User: The target is a Hedgehog/Intein (Hint) domain-containing protein from Alphaproteobacteria, possibly just one domain of it. Its site consists mostly of loops, with a little strand.

Target sequence: MALIERTKIAFAKYRDSHQPDQAMNPGARRYSGDVDQMSSEDGLMCWVDGPVESIGSEPATKPLIPETPERRRLWVVTREHVLHALEVCDFGSQREAGAAKHSNLTGGGRAFVGGELVFLNEATIGITGSSGRYRLRNREEMAAIERAFIESGYNVWSMGYNQDVNRPNVFGLSDPEWVSS

Starting minibinder: MLEGLSPRGKEYAKFIQQIIKKYPGLSKEELIKKILEFGERYYDDEDPEFLEALIAVIKEVKE

In silico complex, binder last:
């Protein structure tokens, strides 16, 4: 089964289990232009669009994922798509925030959840569930999103969920963990 | 001081302490900047409980 079709099936399961989607967090810090809609010309991609550039790490080797935002992508699960784009990009540099925000992927609309990723190679990703605008709420939701990426056909290194602080972990604060089926 | 924080404020304090542990060589000013950068990614840095937690934790850090 092609990667695109697996992704559609996997995230349809996720959406069905996590209704309803959520509005952009009204408490998130607002920047001028933070709800401007990215286009495909700005680098907005849908996982149905196929593979993207990677940092070239071996699949089974614990990666060193930089804490800096270069090559980091934002992702969101919307009602219709799984969208992603580079955080550091020309679109973002032209906004007050200096980088893309999760709300730029949605145009300020609704989404189920957002997070961050790095493509480590064609089939391996590092992920967080970290988004102030479309929050992941608990360990169970983190596990469900990890499962959705695995069922999409990716090998996944996850930052996981920090139960001590009731938040997803971020790149750079701890080591990623291999998540397998 | 940390005892006076709400449960949500205590969660923020724990997160802030993890950042401080990660960057032991930074000055207090540099730590505050780093903590606010992480807050922008995760938390609403306009949240008074986040700022209260930051103040409480950073007081215990040496200059």
């Amino acid at each position: 089964m092609a990667l695109i079709e697996r992704t559609k099936i996997a995230f349809a399961k996720y959406r069905d289990s996590h209704q309803p989607d959520q509005a952009m967090n009204p408490g998130a810090r607002r920047y001028s232009g933070d709800v401007d809609q990215m286009s495909s010309e700005d680098g907005l991609m849908c996982w149905v669009d196929g593979p993207v550039e990677s940092i070239g790490s071996e699949p089974a080797t614990k990666p060193l994922i930089p804490e800096t935002p270069e090559r980091r992508r934002l992702w969101v699960v919307t009602r219709e798509h799984v969208l992603h784009a580079l955080e550091v990009c020309d679109f973002g540099s032209q906004r007050e925030a200096g980088a893309a925000k999760h709300s730029n992927l949605t145009g300020g609309g609704r989404a189920f959840v957002g997070g961050e990723l790095v493509f480590l190679n064609e089939a391996t990703i590092g992920i967080t569930g970290s988004s102030g605008r479309y929050r992941l709420r608990n360990r169970e939701e983190m596990a469900a999103i990890e499962r959705a990426f695995i069922e999409s056909g990716y090998n996944v290194w996850s930052m996981g969920y920090n139960q001590d602080v009731n938040r997803p972990n971020v790149f750079g604060l701890s080591d990623p963990e291999w998540v397998s089926s | 001081m940390l005892e006076g924080l709400s449960p949500r404020g205590k969660e923020y304090a724990k997160f802030i302490q993890q950042i401080i542990k990660k960057y032991p060589g930074l000055s207090k000013e540099e730590l505050i900047k780093k903590i606010l950068e992480f807050g922008e990614r995760y938390y609403d840095d306009e949240d008074p409980e986040f700022l209260e937690a930051l103040i409480a934790v950073i007081k215990e850090v040496k200059e």

Model: Every structure and binding outcome here is computed from models, not measured. The starting binder is the working design until a variant improves on it.

User: Does the binder gain or lose affinity with Glu40→Gln, in helix 2? It has no reliable pose yet, so no known contacts.

Model: Neither, by prediction. Removing this charge leaves the pose unresolved, and Glu40 stays.

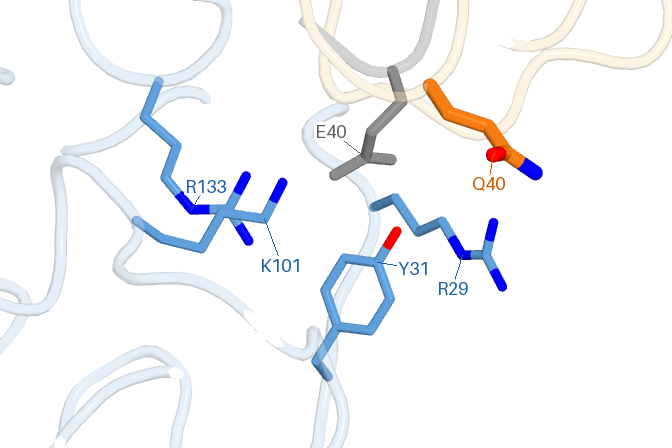
Glu40→Gln with target Arg29, Tyr31 and Lys101, showing the old side chain gray, the new one orange and target residues blue. Only one of the repeated predictions is pictured each time, with dashes for its possible hydrogen bonds; the discussion ignores those that don't recur across predictions.

User: If we make Lys14→Arg/Lys22→Phe/Phe38→Tyr, across both helices of that unplaced binder, do we lose affinity?

Model: No, we gain predicted affinity, and this becomes the working design. A pose emerges: Arg14 packs against target Asp164 and hydrogen-bonds to its backbone, Phe22 rests on target Gly172 and Leu173, and Tyr38 hydrogen-bonds to target Glu67 while touching Val170 and Leu173. The rings plausibly cover a hydrophobic patch, but no substitution can be credited alone.

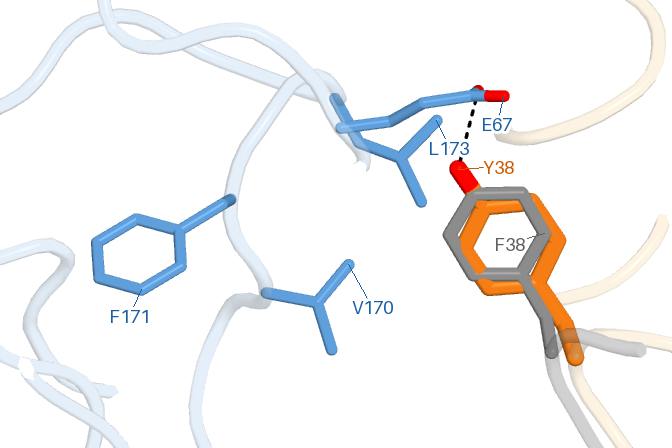
Phe38→Tyr with target Glu67, Val170 and Leu173.

User: Binder Ile19, in helix 1, leans on target Leu173. What would you anticipate from Ile19→Glu?

Model: A steep predicted decline, with no dependable pose. A carboxylate is probably costly in these nonpolar surroundings.

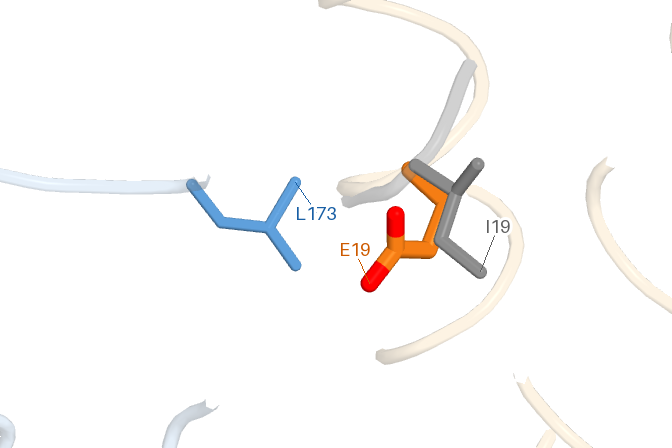
Ile19→Glu with target Leu173.

User: Does Phe15→Val damage the interface? That helix 1 ring contacts target Val165, Arg167 and Leu173.

Model: Yes, modelled binding suffers, and the pose becomes uncertain. Valine is hydrophobic too, but likely too short to span those residues.

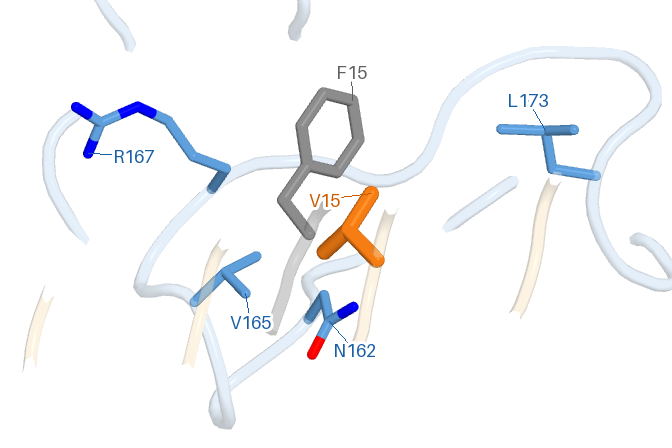
Phe15→Val with target Val165, Arg167 and Leu173.

User: Binder loop residue Asp45 forms a salt bridge with target Arg29. Any benefit from Asp45→Tyr?

Model: Yes, a large predicted benefit, so it joins the working design. Tyr45 packs against target Arg29 and makes a backbone-to-backbone hydrogen bond with Gly27. Aromatic rings pair well with arginine, which may explain the gain. It comes even though binder Tyr23, Lys34 and Tyr38 lose their polar links to target Glu67, and binder Arg41 nears the like-charged target Lys101.

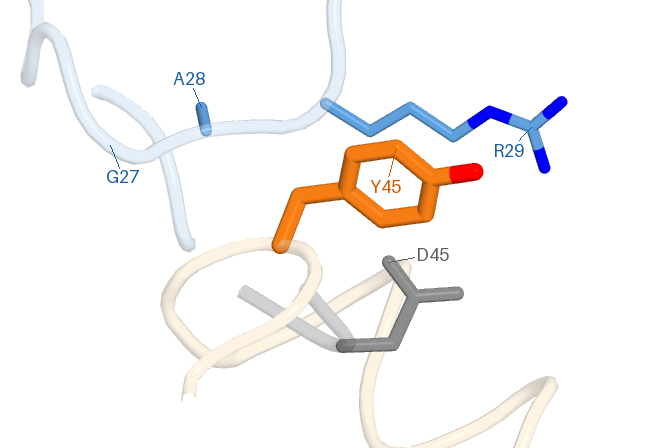
Asp45→Tyr with target Gly27, Ala28 and Arg29.

User: Next door, binder Asp44 hydrogen-bonds to target Asn25 and touches Gly27. Does Asp44→Thr gain or lose affinity?

Model: It loses heavily in the prediction, leaving no trustworthy pose. Threonine's hydroxyl apparently cannot replace the carboxylate.

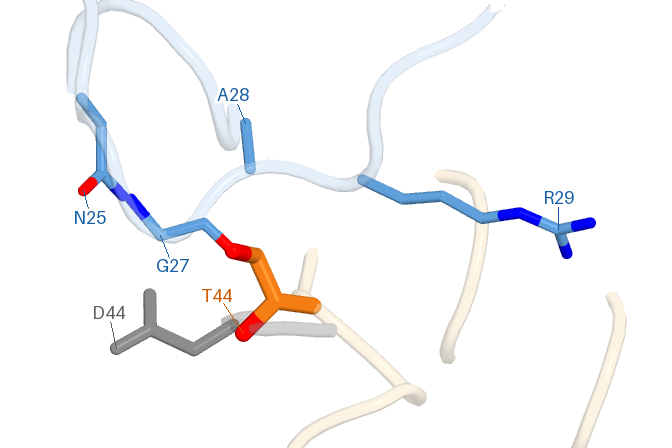
Asp44→Thr with target Asn25, Gly27 and Arg29.

User: If we make Asp44→Ser at that same contact, do we lose affinity?

Model: Yes, predicted affinity falls sharply. Serine still touches target Gly27 but misses Asn25. Binder Phe15 leaves target Leu173, although Tyr23 regains its bond to target Glu67. With both hydroxyl residues faring badly, aspartate's charge or bonding geometry seems important.

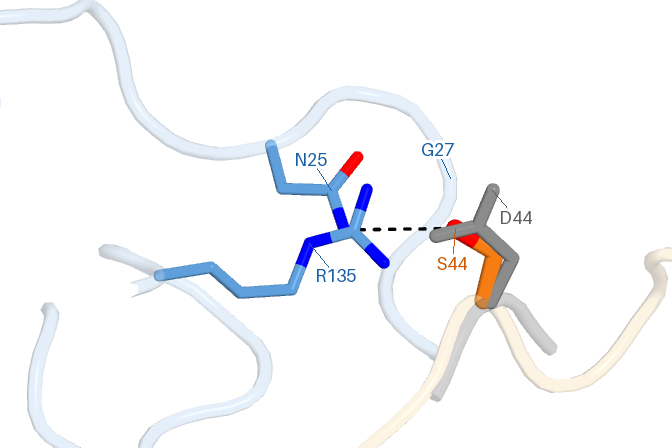
Asp44→Ser with target Asn25, Gly27 and Arg135.

User: Binder Arg14 holds the backbone of target Asp164. What would you expect from reverting it, Arg14→Lys?

Model: A large decline in computed binding, and the pose is no longer reliable. Positive charge alone seems insufficient; arginine's broad guanidinium group probably provides the hydrogen bonding and packing.

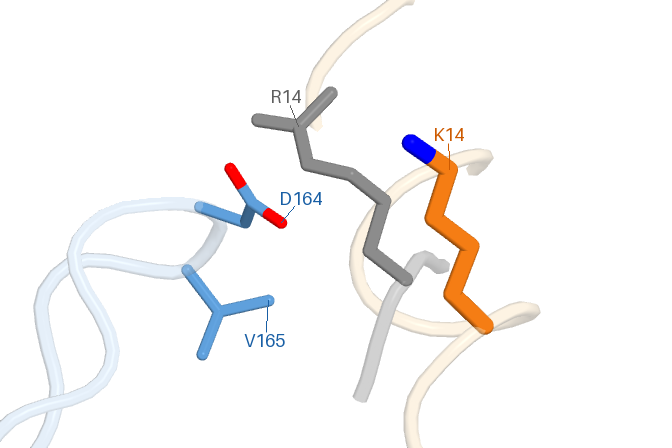
Arg14→Lys with target Asp164 and Val165.

User: Binder loop residue Tyr23 only grazes target Leu173. Does Tyr23→Phe harm the interface?

Model: Yes, predicted binding suffers badly. Phe23 packs against target Glu67 and Leu173, while binder Gln18 loses its packing against that leucine. The missing hydroxyl may matter, since it reaches Glu67 in some models, but that bond is absent from the working design, so the explanation is tentative.

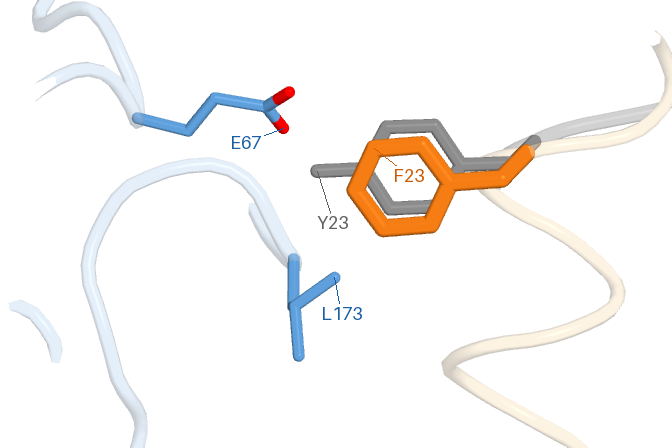
Tyr23→Phe with target Glu67 and Leu173.

User: Any benefit from Phe22→Trp, where helix 1 covers target Gly172 and Leu173?

Model: None. It is a major predicted liability, with no settled pose. The larger indole may not fit so close to the target's backbone.

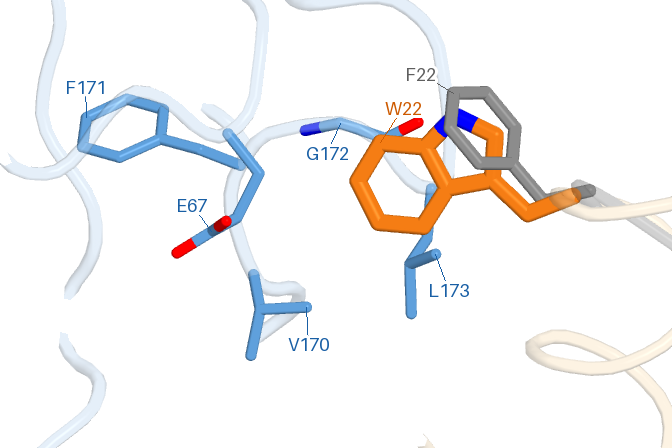
Phe22→Trp laid onto the earlier design's pose, with target Gly172 and Leu173.

User: Binder Ile19 now just brushes target Leu173. Does Ile19→Val gain or lose affinity?

Model: It gains predicted affinity and enters the working design. Valine hardly touches that leucine either, but binder Tyr23 recovers its hydrogen bond and Lys34 its salt bridge to target Glu67. The effect looks indirect: a smaller side chain that stays nonpolar may let its neighbours settle better.

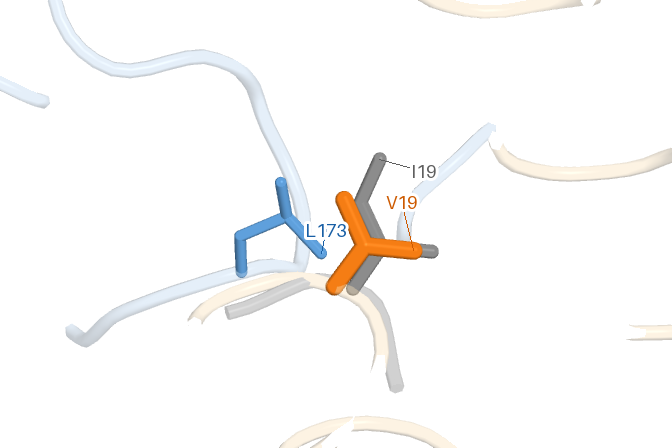
Ile19→Val with target Leu173.

User: If we make Arg14→Tyr/Glu40→Thr/Asp44→Tyr, do we lose affinity? Arg14 engages target Asp164, Glu40 forms a salt bridge with target Arg29, and Asp44 contacts target Asn25 and Gly27 and now pairs with Arg135.

Model: Yes, modelled affinity drops steeply, and no clear pose remains. The blame cannot be divided, though binder positions 14 and 44 are each sensitive on their own.

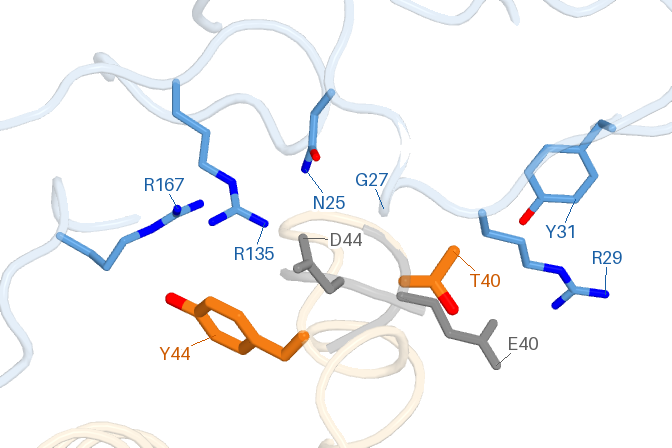
Asp44→Tyr/Glu40→Thr laid onto the earlier design's pose, with target Asn25, Arg29 and Arg135.

User: Binder Ile20, in helix 1, has no persistent target contact. What would you anticipate from Ile20→Val?

Model: Essentially no predicted change. Valine also stays clear of the target, which likely explains the indifference. Ile20 remains.

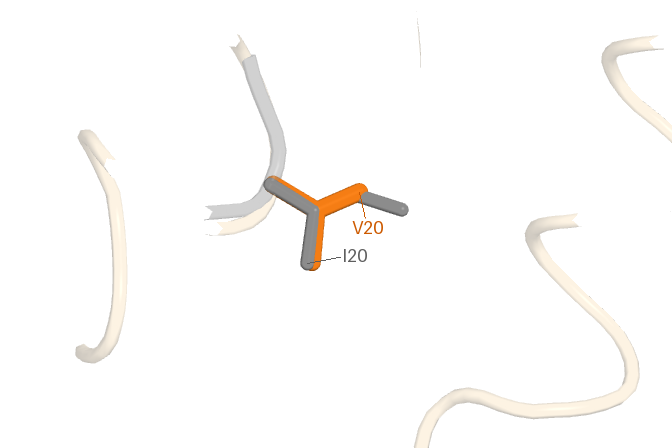
Ile20→Val, with no target residue near enough to draw.

User: Does Gln18→Leu damage the interface? This helix 1 glutamine lies against target Leu173 and hydrogen-bonds to its backbone.

Model: Yes, computed binding suffers greatly. Leucine keeps the packing but cannot make that bond, and a new one between binder Glu40 and target Tyr31 does not compensate. Glutamine's amide seems to be the valuable part.

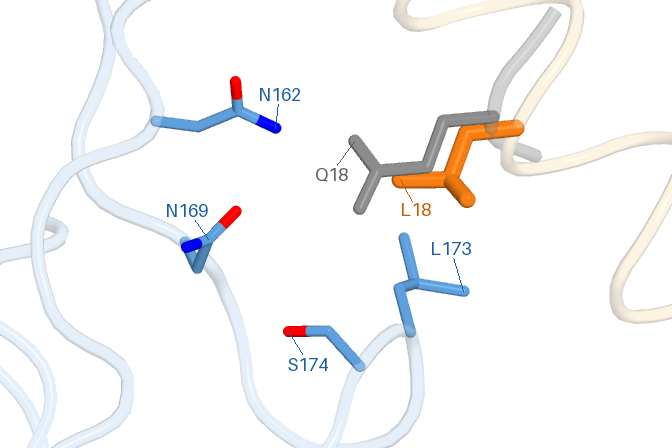
Gln18→Leu with target Leu173 and Ser174.

User: Any benefit from Gln18→Arg at that same Leu173 contact?

Model: None. The predicted loss is large, and the pose is uncertain. Arginine can donate hydrogen bonds, but its length and charge probably suit this spot less than a neutral amide does.

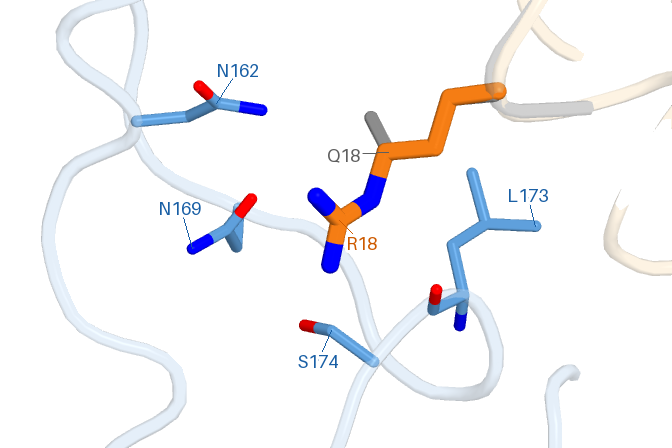
Gln18→Arg laid onto the earlier design's pose, with target Asn169, Leu173 and Ser174.

User: Binder Glu11, in helix 1, touches target Val165 and hydrogen-bonds to Asn166. Does Glu11→Lys gain or lose affinity?

Model: It loses a great deal of predicted affinity. Lysine retains only packing against target Asn166, and binder Arg14 stops packing against target Asp164, although Glu40 picks up a bond to target Tyr31. Lysine cannot accept a hydrogen bond as glutamate does, and its charge may disturb nearby Arg14.

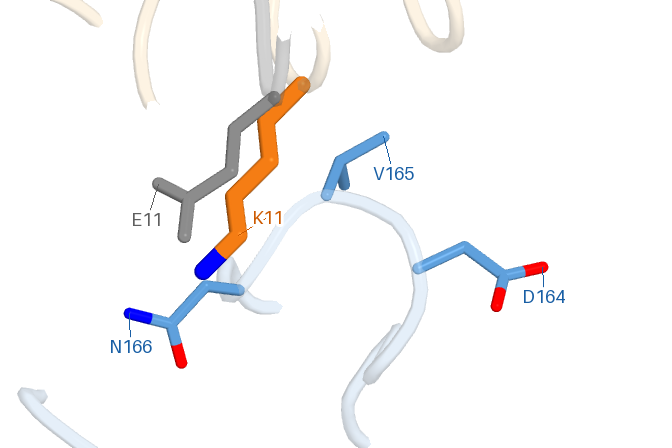
Glu11→Lys with target Asp164, Val165 and Asn166.

User: If we make Phe22→Leu, over target Gly172 and Leu173, do we lose affinity?

Model: Yes, expected affinity falls sharply, with no convincing pose. Since both leucine and tryptophan fare poorly, this surface seems to need a flat ring of phenylalanine's size.

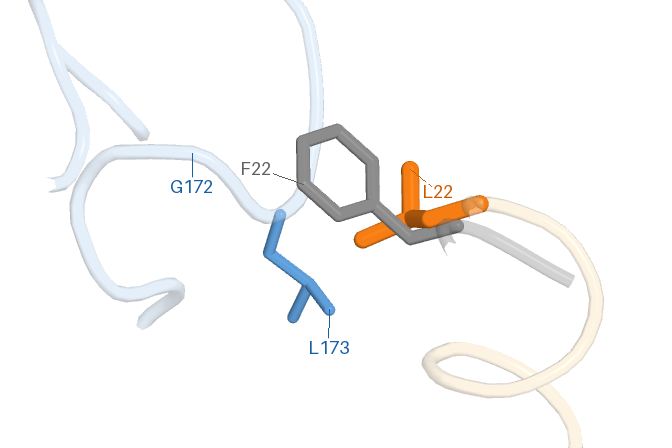
Phe22→Leu with target Gly172 and Leu173.

User: Which design comes out best?

Model: The one carrying Lys14→Arg/Ile19→Val/Lys22→Phe/Phe38→Tyr/Asp45→Tyr. It is predicted to bind far better than the start, with a confidently modelled interface.

Final sequence: MLEGLSPRGKEYARFIQQVIKFYPGLSKEELIKKILEYGERYYDYEDPEFLEALIAVIKEVKE

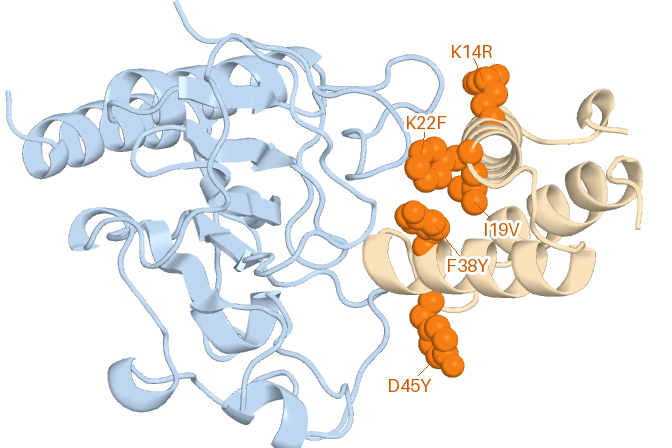
The final complex, target pale blue and binder pale orange, with side chains that differ from the start as orange spheres.

User: What does this target want from a binder?

Model: The predictions favor aromatic cover around target Leu173, from binder Phe15, Phe22 and Tyr38, with a small nonpolar residue at 19. They also favor specific polar partners along helix 1: Glu11 for target Asn166, Arg14 for the backbone of target Asp164, and Gln18 for that of Leu173. Binder Tyr23, Lys34 and Tyr38 gather around target Glu67.

In the binder's loop after helix 2, they favor Asp44 facing target Asn25 and Arg135, and Tyr45 against target Arg29. Binder Glu40 also pairs with that arginine. Binder Arg41 bridges to target Glu87 and Glu116, Tyr42 bonds to Glu116, and Tyr43 rests on target Arg167, though no variant tests those three.

The predictions argue against glutamate at binder position 19, shrinking Phe15, resizing Phe22, reversing the charge at 11, or replacing Gln18 with leucine or arginine. Even mild-looking swaps, such as lysine at 14, phenylalanine at 23, and serine or threonine at 44, carry large predicted costs.